# Fitting a nanobody to a DUF3658 domain-containing protein

How does a binder grip a surface where charged and oily side chains sit side by side? Our target, a DUF3658 domain-containing protein from Gammaproteobacteria, mixes acids, arginines and leucines along its helices and neighbouring loops. A partner must cover the hydrocarbon without stranding the charges.

Target sequence: MDDEPKFDPPLTPEQQAQASALSDSELTEIDEAILRNTDTNWRKVARVVGSTMLNLEGKHKGLPDVFYAQRIKSLVKGGLLVSQGNLNRMRQSEVKRLKIENDKTS

Starting nanobody: QVQLQESGGGLVQAGGSLRLSCAASGNIGRILMMGWYRQAPGKERELVASIFRSGFLFYADSVKGRFTISRDNAKNTVYLQMNSLKPEDTAVYYCAAYELQRSSDPNGFGPYEIYWGQGTQVTVSS

Predicted structure:
Amino acid sequence: MDDEPKFDPPLTPEQQAQASALSDSELTEIDEAILRNTDTNWRKVARVVGSTMLNLEGKHKGLPDVFYAQRIKSLVKGGLLVSQGNLNRMRQSEVKRLKIENDKTS
Amino acid sequence: QVQLQESGGGLVQAGGSLRLSCAASGNIGRILMMGWYRQAPGKERELVASIFRSGFLFYADSVKGRFTISRDNAKNTVYLQMNSLKPEDTAVYYCAAYELQRSSDPNGFGPYEIYWGQGTQVTVSS
């Protein structure tokens, strides 16, 4: 029985090629769609990914859920989202829109 | 590189209004969104409002209904209209812009780079 969480898989070479071919406009549309599916409260990354893919209605058919999880990492690194948990595991991590909380948990 | 210049801060009585401006210049073609953050003394910087390239708007709960973000694309300028100001709105307000970075690494993903203005002080007296 395997109940250990797995890391999200990397993109295949074909998926990487499709991702690299996205225009700036397509990438910002995707990133904006991700941000629209976040909240100021914590939300599971897997939920954000699933909702985003539904909202885009198949516009980017070859791109897997892990592509969107990777975009979320970029948004966290860029300071647009904050995260908790391991972002390499979309079912084991959460994000919320960037909000610098008062230091109430220190 | 992106440069941001804020203006419009000042001292105002509680209940009053101020309008902040942030002009973006330089290499602005890949900006996803611009927004306003604020930092009160002894506190961490927090998001106030943002506007995406598409026009989608984003507000912190603490300012909804009182603050309005808008944009003039011809001037590459974002505005924050602040109404019904309260003493707890006292802070340095910073403009921010998020520029999409393309990466040449094997997975093709780049992060956003955030650019900050110098900040403008808003003080709300009771």

All structures and outcomes here come from computation, not from experiment. Numbering is sequential along each chain, not by an antibody scheme. Residues belong to the binder unless marked as the target's. Each variant is built on the reference, the best design so far.

## 1. L32F, R102F

In CDR1, L32 rests against target T28. In CDR3, R102 forms a salt bridge with target D24 and hydrogen-bonds to the backbone of target L22. How do two phenylalanines change affinity?

Result: They probably lower it, and the reference stays. No reliable bound structure emerges. Phenylalanine cannot supply arginine's polar bonds and may crowd position 32, but either mutation could be responsible.

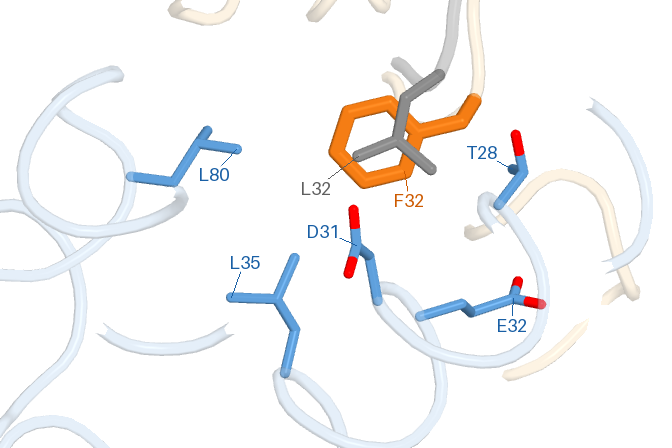
L32F near target T28, D31, E32 and L35, with the old side chain gray, the new one orange and target residues blue. In every panel, a dashed line is a polar contact in that particular model; the text follows the consensus of the predictions, so the two can differ.

## 2. F52L, S54G

In CDR2, F52 lies against target E32 and L35, while S54 hydrogen-bonds to that glutamate. Would these mutations disrupt binding?

Result: No, predicted binding improves, and both are carried forward. L52 keeps the same partners, G54 bonds to target E32 through its backbone, and framework L47 reaches target I100. Smaller residues may let the loop settle more comfortably.

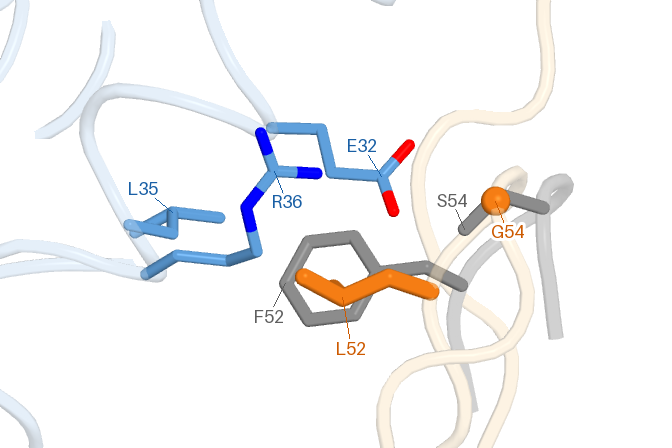
F52L and S54G beside target E32, L35 and R36.

## 3. G54S, E99Q, G110T

G54 has its backbone bond to target E32. In CDR3, E99 has no steady partner and G110 grazes target R71 and S74. Can you tell me whether this variant loses or gains affinity?

Result: Predicted affinity is about the same, so the reference stays. S54 adds a side-chain bond to target E32, and T110 a backbone bond to target R71, without net benefit. Serine's return seems harmless, hinting that F52L mattered more in variant 2.

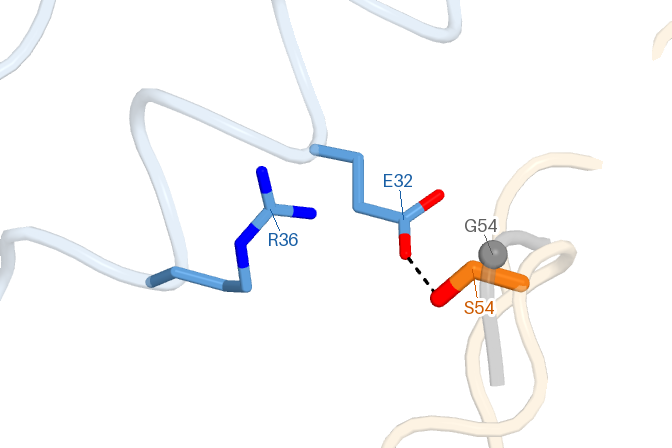
G54S beside target E32 and R36.

## 4. L57T, E99S, N107S, G110V

L57, E99 and N107 make no lasting target contact, and G110 only brushes target R71 and S74. If this variant were made, would it lose grip?

Result: No, its grip is predicted to tighten, and it becomes the reference. V110 meets target L27 and makes backbone hydrogen bonds to target R71 and S74, while F109 gains target S74 and K77. S107 skims target Q16; T57 and S99 remain unengaged. Valine may steady the loop, though its contribution is not isolated.

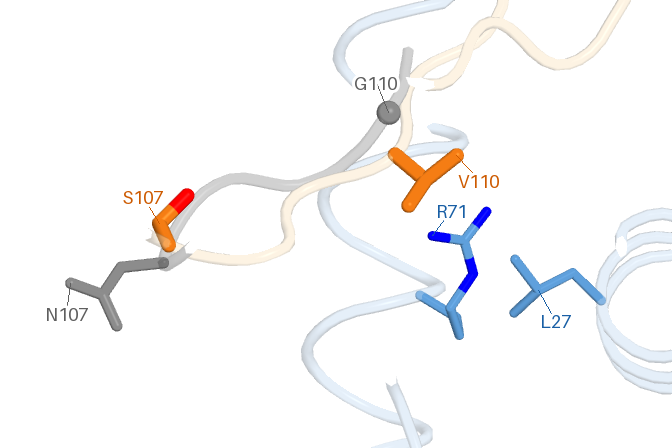
G110V and N107S near target L27 and R71.

## 5. L32I, M33F, F58L, Y112F

L32 now touches target T28, D31, E32 and L35. M33 contacts target L80, and F58 target R97. Y112 hydrogen-bonds to target D31 and lies against target L75 and L80. How do these mutations change affinity?

Result: They probably lower it greatly and are dropped. The binder shifts, I32 keeps only target T28, and several framework contacts with target I100 vanish. F112 lacks the hydroxyl that bonded to target D31. Even conservative swaps can evidently remove specific interactions.

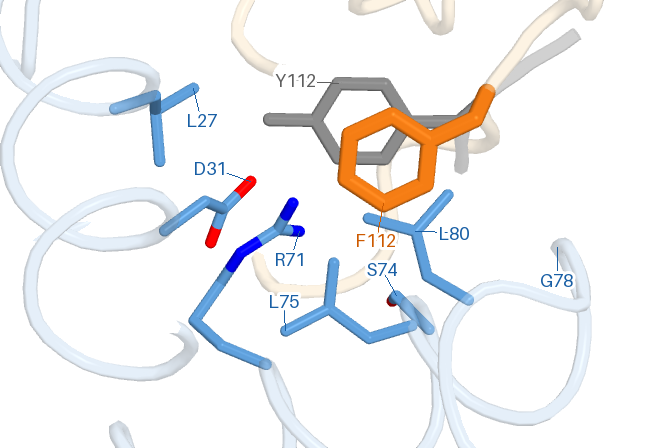
Y112F among target D31, S74, L75 and L80.

## 6. L32V, F56W, F58Y

L32 spans target T28 to L35, while F56 and F58 lean on target R36 and R97, respectively. Would these mutations disrupt binding?

Result: Yes, severely in the prediction, so the reference stands. Both new rings keep their arginines, but V32 scarcely reaches target T28 and the binder shifts. As with isoleucine, a side chain branched next to the backbone seems unable to match leucine's reach.

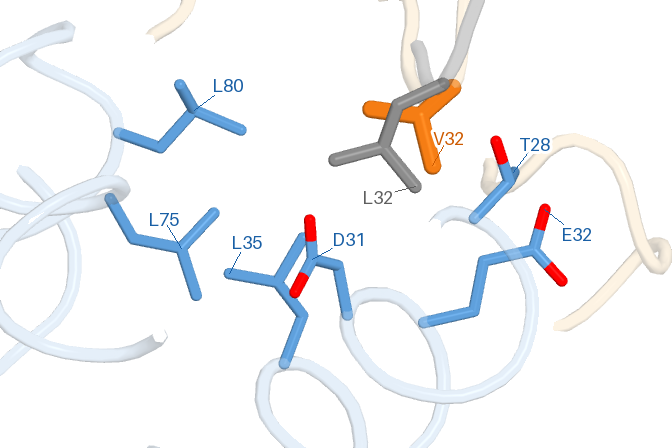
L32V near target T28, D31, E32 and L35.

## 7. F56V, F58V, Y98E

These three aromatic residues cover target R36, R97 and L80, respectively. Does replacing them lose or gain affinity?

Result: A large loss is predicted, and the variant is set aside. The binder docks differently: both valines leave the arginines, and E98 bonds to target R71 and S74. Its new salt bridge apparently cannot replace the broad surfaces of the rings.

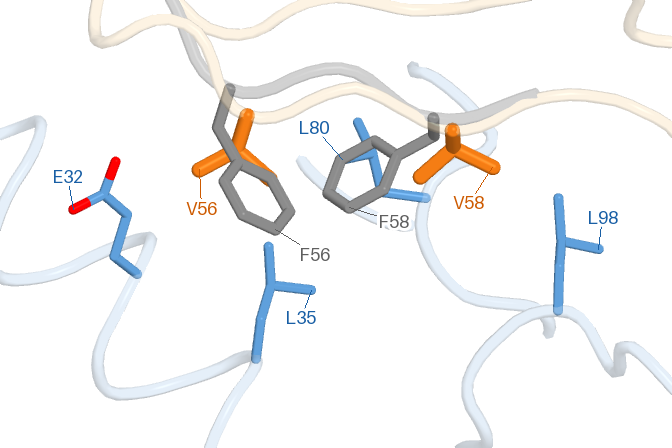
F58V and F56V near target E32, L35, L80 and L98, with the old binder laid onto the new pose.

## 8. F56Y, D105S, E113K

F56 rests on target R36, whereas D105 and E113 in CDR3 have no steady partners. Would this variant lose grip?

Result: No, the modelled grip tightens, and all three mutations are kept. Y56 stays on target R36. S107 now hydrogen-bonds to target A19 and R71, although F109 gives up its side-chain contacts with target S74 and K77. Removing negative charge might reshape CDR3 or suit the target's acidic helix, but the contacts do not single out a cause.

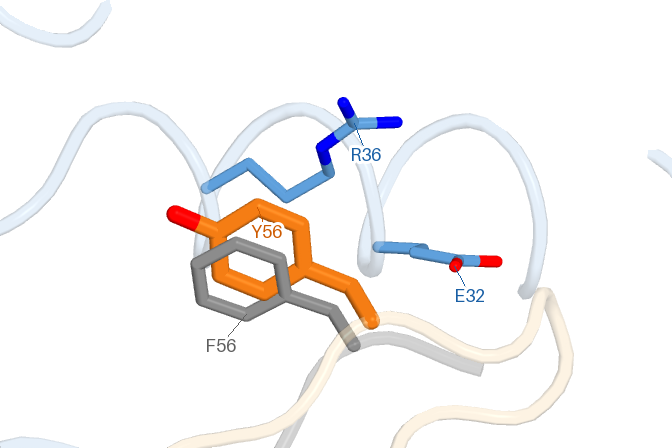
F56Y beside target E32 and R36.

## 9. L52F, G55N, Y98R, S107N

L52 touches target E32, L35 and R36, and G55 grazes the same glutamate. Y98 covers target L80, and S107 bonds to target A19 and R71. How does this set change affinity?

Result: It probably lowers it, leaving the reference in place. R98 gains a salt bridge with target E101 and a bond to target G78. However, N107 disengages, F52 misses target R36, and L32 loses target L35. Those losses plausibly outweigh the new bonds.

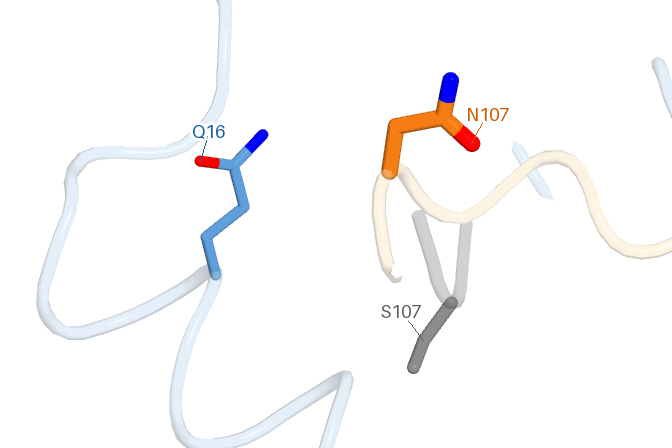
S107N near target Q16, with the old binder laid onto the new pose.

## 10. G54V, Y56L, L100Y, Y112R

G54 bonds to target E32, and Y56 lies on target R36. L100 contacts target D24, L27 and T28, while Y112 joins target D31, L75 and L80. Would these mutations disrupt binding?

Result: Yes, predicted binding suffers badly, and none is kept. With no dependable complex, explanations are tentative: V54 and Y100 may be too bulky, and R112 puts a charge where a ring met leucines.

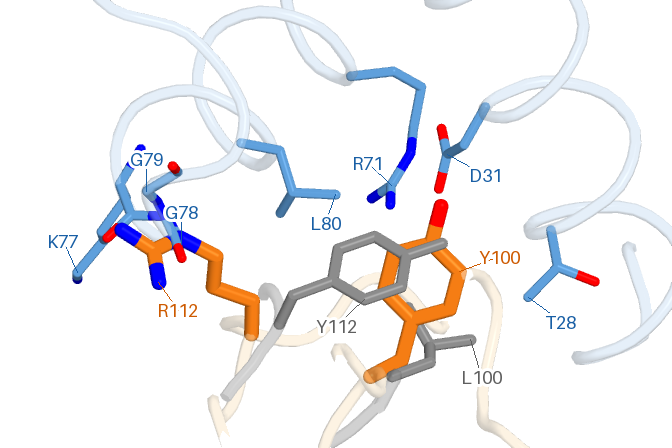
Y112R and L100Y near target T28, D31, R71 and L80, with the variant laid onto the earlier design's pose.

## 11. L32P, Y98L, L100S, S107D

L32 and L100 together cover the target helix from D24 to L35. Y98 meets target L80, and S107 holds target A19 and R71. Would you expect affinity to be lost or gained?

Result: Computed affinity falls sharply, so the reference remains. L98 still reaches target L80, but P32 and D107 make only glancing contacts and S100 has no steady partner. Uncovering the helix probably costs more than new contacts elsewhere return.

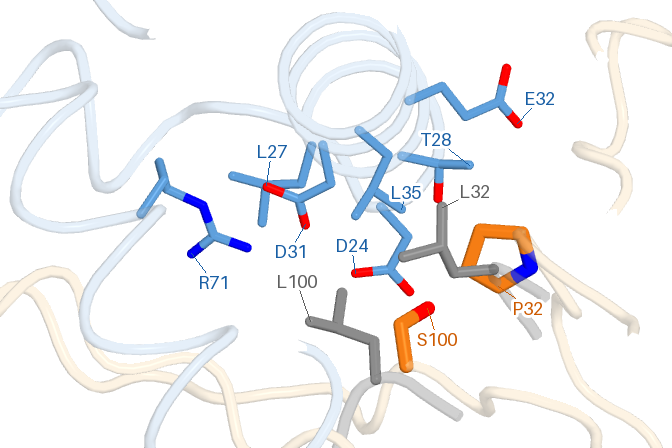
L32P and L100S along target D24, L27, T28, D31, E32 and L35.

## 12. R30L, F58Q, R102A, Y112L

R30 forms a salt bridge with target D24, which R102 only brushes in this reference. F58 touches target L35 and R97, and Y112 bonds to target D31. Would this variant lose grip?

Result: Yes, its predicted grip loosens greatly, and it is discarded. No trustworthy pose is found. Likely causes include taking the partners away from both target aspartates and removing two rings.

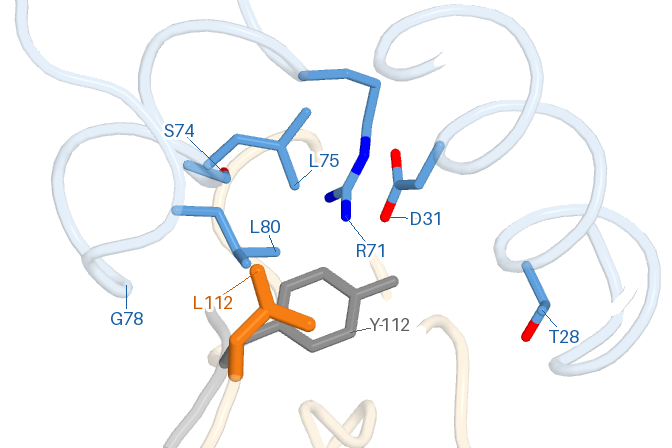
Y112L near target D31, L75 and L80.

## 13. L52V, Y56F, Y98V, G108K

L52 touches target E32, L35 and R36, Y56 shares that arginine, and Y98 covers target L80. The backbone of G108 bonds to target S74. How do these mutations change affinity?

Result: They probably lower it a great deal, and the reference holds. F56 and V98 keep their partners, but V52 retains only target E32, K108 disengages, and S107 loses target A19. Valine may be too short, and the CDR3 turn may depend on glycine's flexibility.

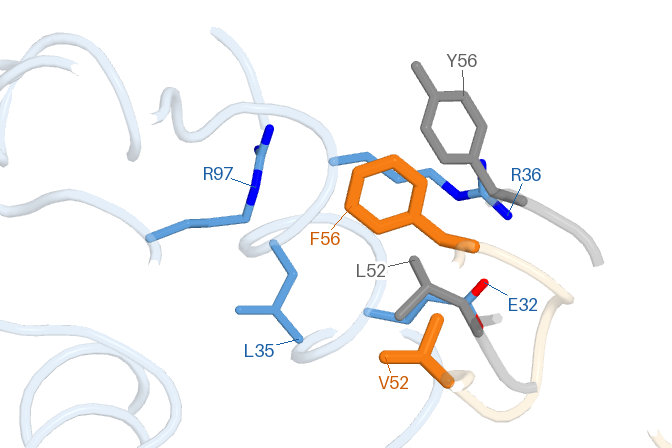
L52V and Y56F near target E32, L35, R36 and R97.

## 14. F109L, I114V

F109 lies against target Q70 and bonds through its backbone to target S74. I114 has no lasting target contact. Would shrinking both disrupt binding?

Result: No, predicted binding is enhanced, making this the reference. L109 preserves both interactions, so a ring seems unnecessary there. Framework R45 gains a salt bridge with target E101, though the contacts do not explain how these mutations bring that about.

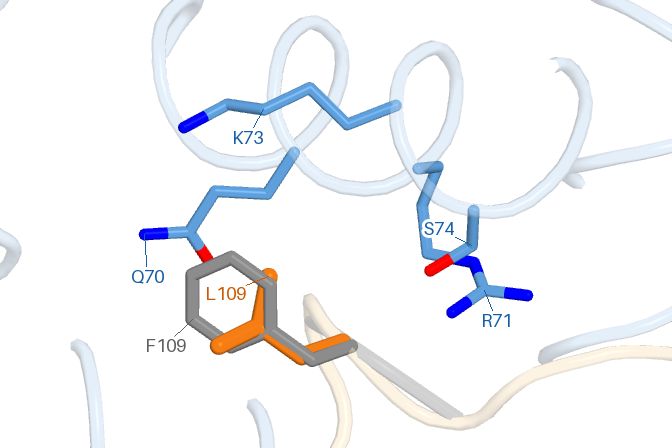
F109L beside target Q70, R71, K73 and S74.

## 15. L52F, Y56R

L52 sits against target E32 and L35, and Y56 against target R36. Can you say whether this pair loses or gains affinity?

Result: The prediction is a large loss, and neither is kept. F52 keeps its partners, but R56 brings positive charge close to target R36, probably causing repulsion. L32 also loses target L35, as in variant 9, suggesting that F52 crowds it out.

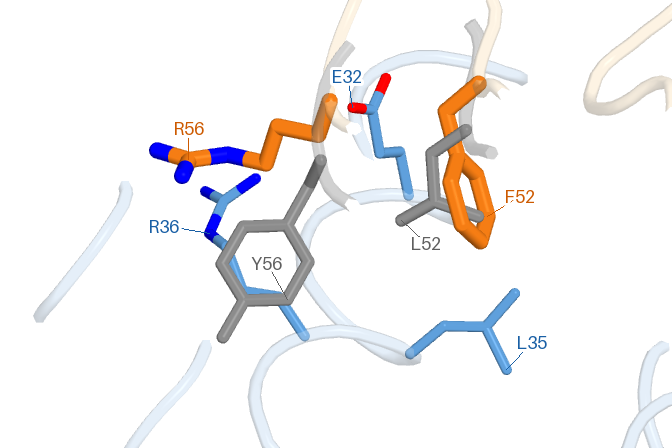
L52F and Y56R beside target E32, L35 and R36.

## 16. R30M, F58S, R102Y, V110P

R30 and R102 both form salt bridges with target D24. F58 covers target R97, and the V110 backbone bonds to target R71 and S74. Would this variant lose grip?

Result: Yes, a much looser grip is predicted, and the reference stays. Both salt bridges disappear, S58 hardly reaches target R97, and R45 lets go of target E101. P110, lacking a backbone NH, loses the bond to target R71. The damage is probably shared.

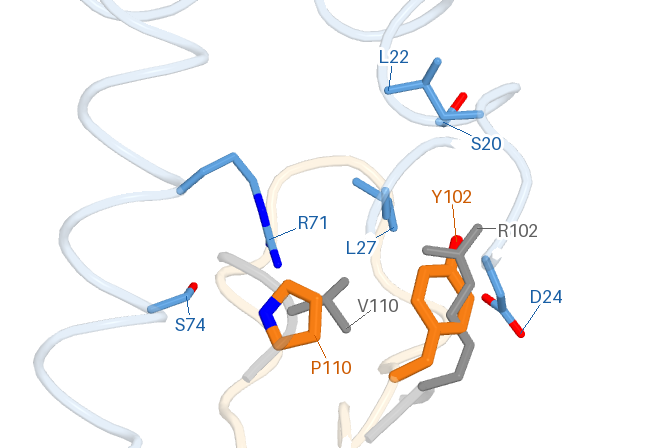
V110P and R102Y near target L22, D24, R71 and S74.

## What does this target want?

The best design is variant 14, which accumulates the mutations of variants 2, 4, 8 and 14. Its modelled interface is confident, and it is predicted to bind far better than the start.

Final nanobody: QVQLQESGGGLVQAGGSLRLSCAASGNIGRILMMGWYRQAPGKERELVASILRGGYTFYADSVKGRFTISRDNAKNTVYLQMNSLKPEDTAVYYCAAYSLQRSSSPSGLVPYKVYWGQGTQVTVSS

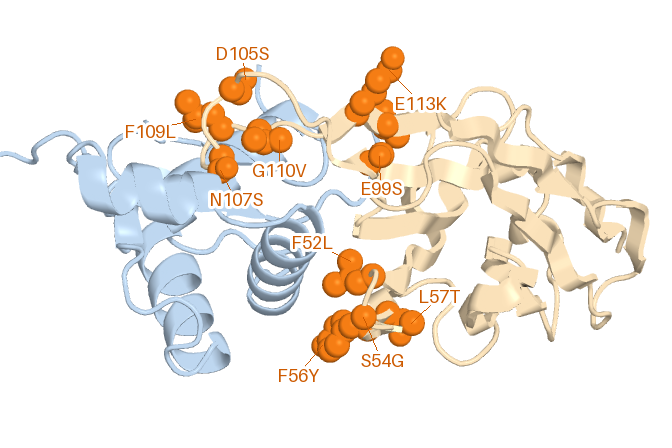
The whole final complex, with the target pale blue, the binder pale orange and side chains that differ from the start as orange spheres.

Because mutations came in groups, individual preferences are inferences. Along the target's acidic helix, the predictions favor leucines at binder positions 32, 52 and 100, arginines at 30 and 102 for target D24, and glycine or serine at 54 for target E32. Y112 supplies both a hydroxyl for target D31 and a ring for target L75 and L80.

They also favor uncharged rings, Y56 and F58, against target R36 and R97, with M33 and Y98 covering target L80. The CDR3 stretch of S107, G108, L109 and V110 holds target A19, R71 and S74 largely through backbone hydrogen bonds. Framework E44, R45 and L47 secure the target loop from K99 to E101.

The predictions argue against shortening the three leucines, placing rings at 32 or 52, leaving target D24 or D31 without partners, putting positive charge beside target R36, and introducing lysine at 108 or proline at 110. A new salt bridge is unlikely to help if it costs the existing fit.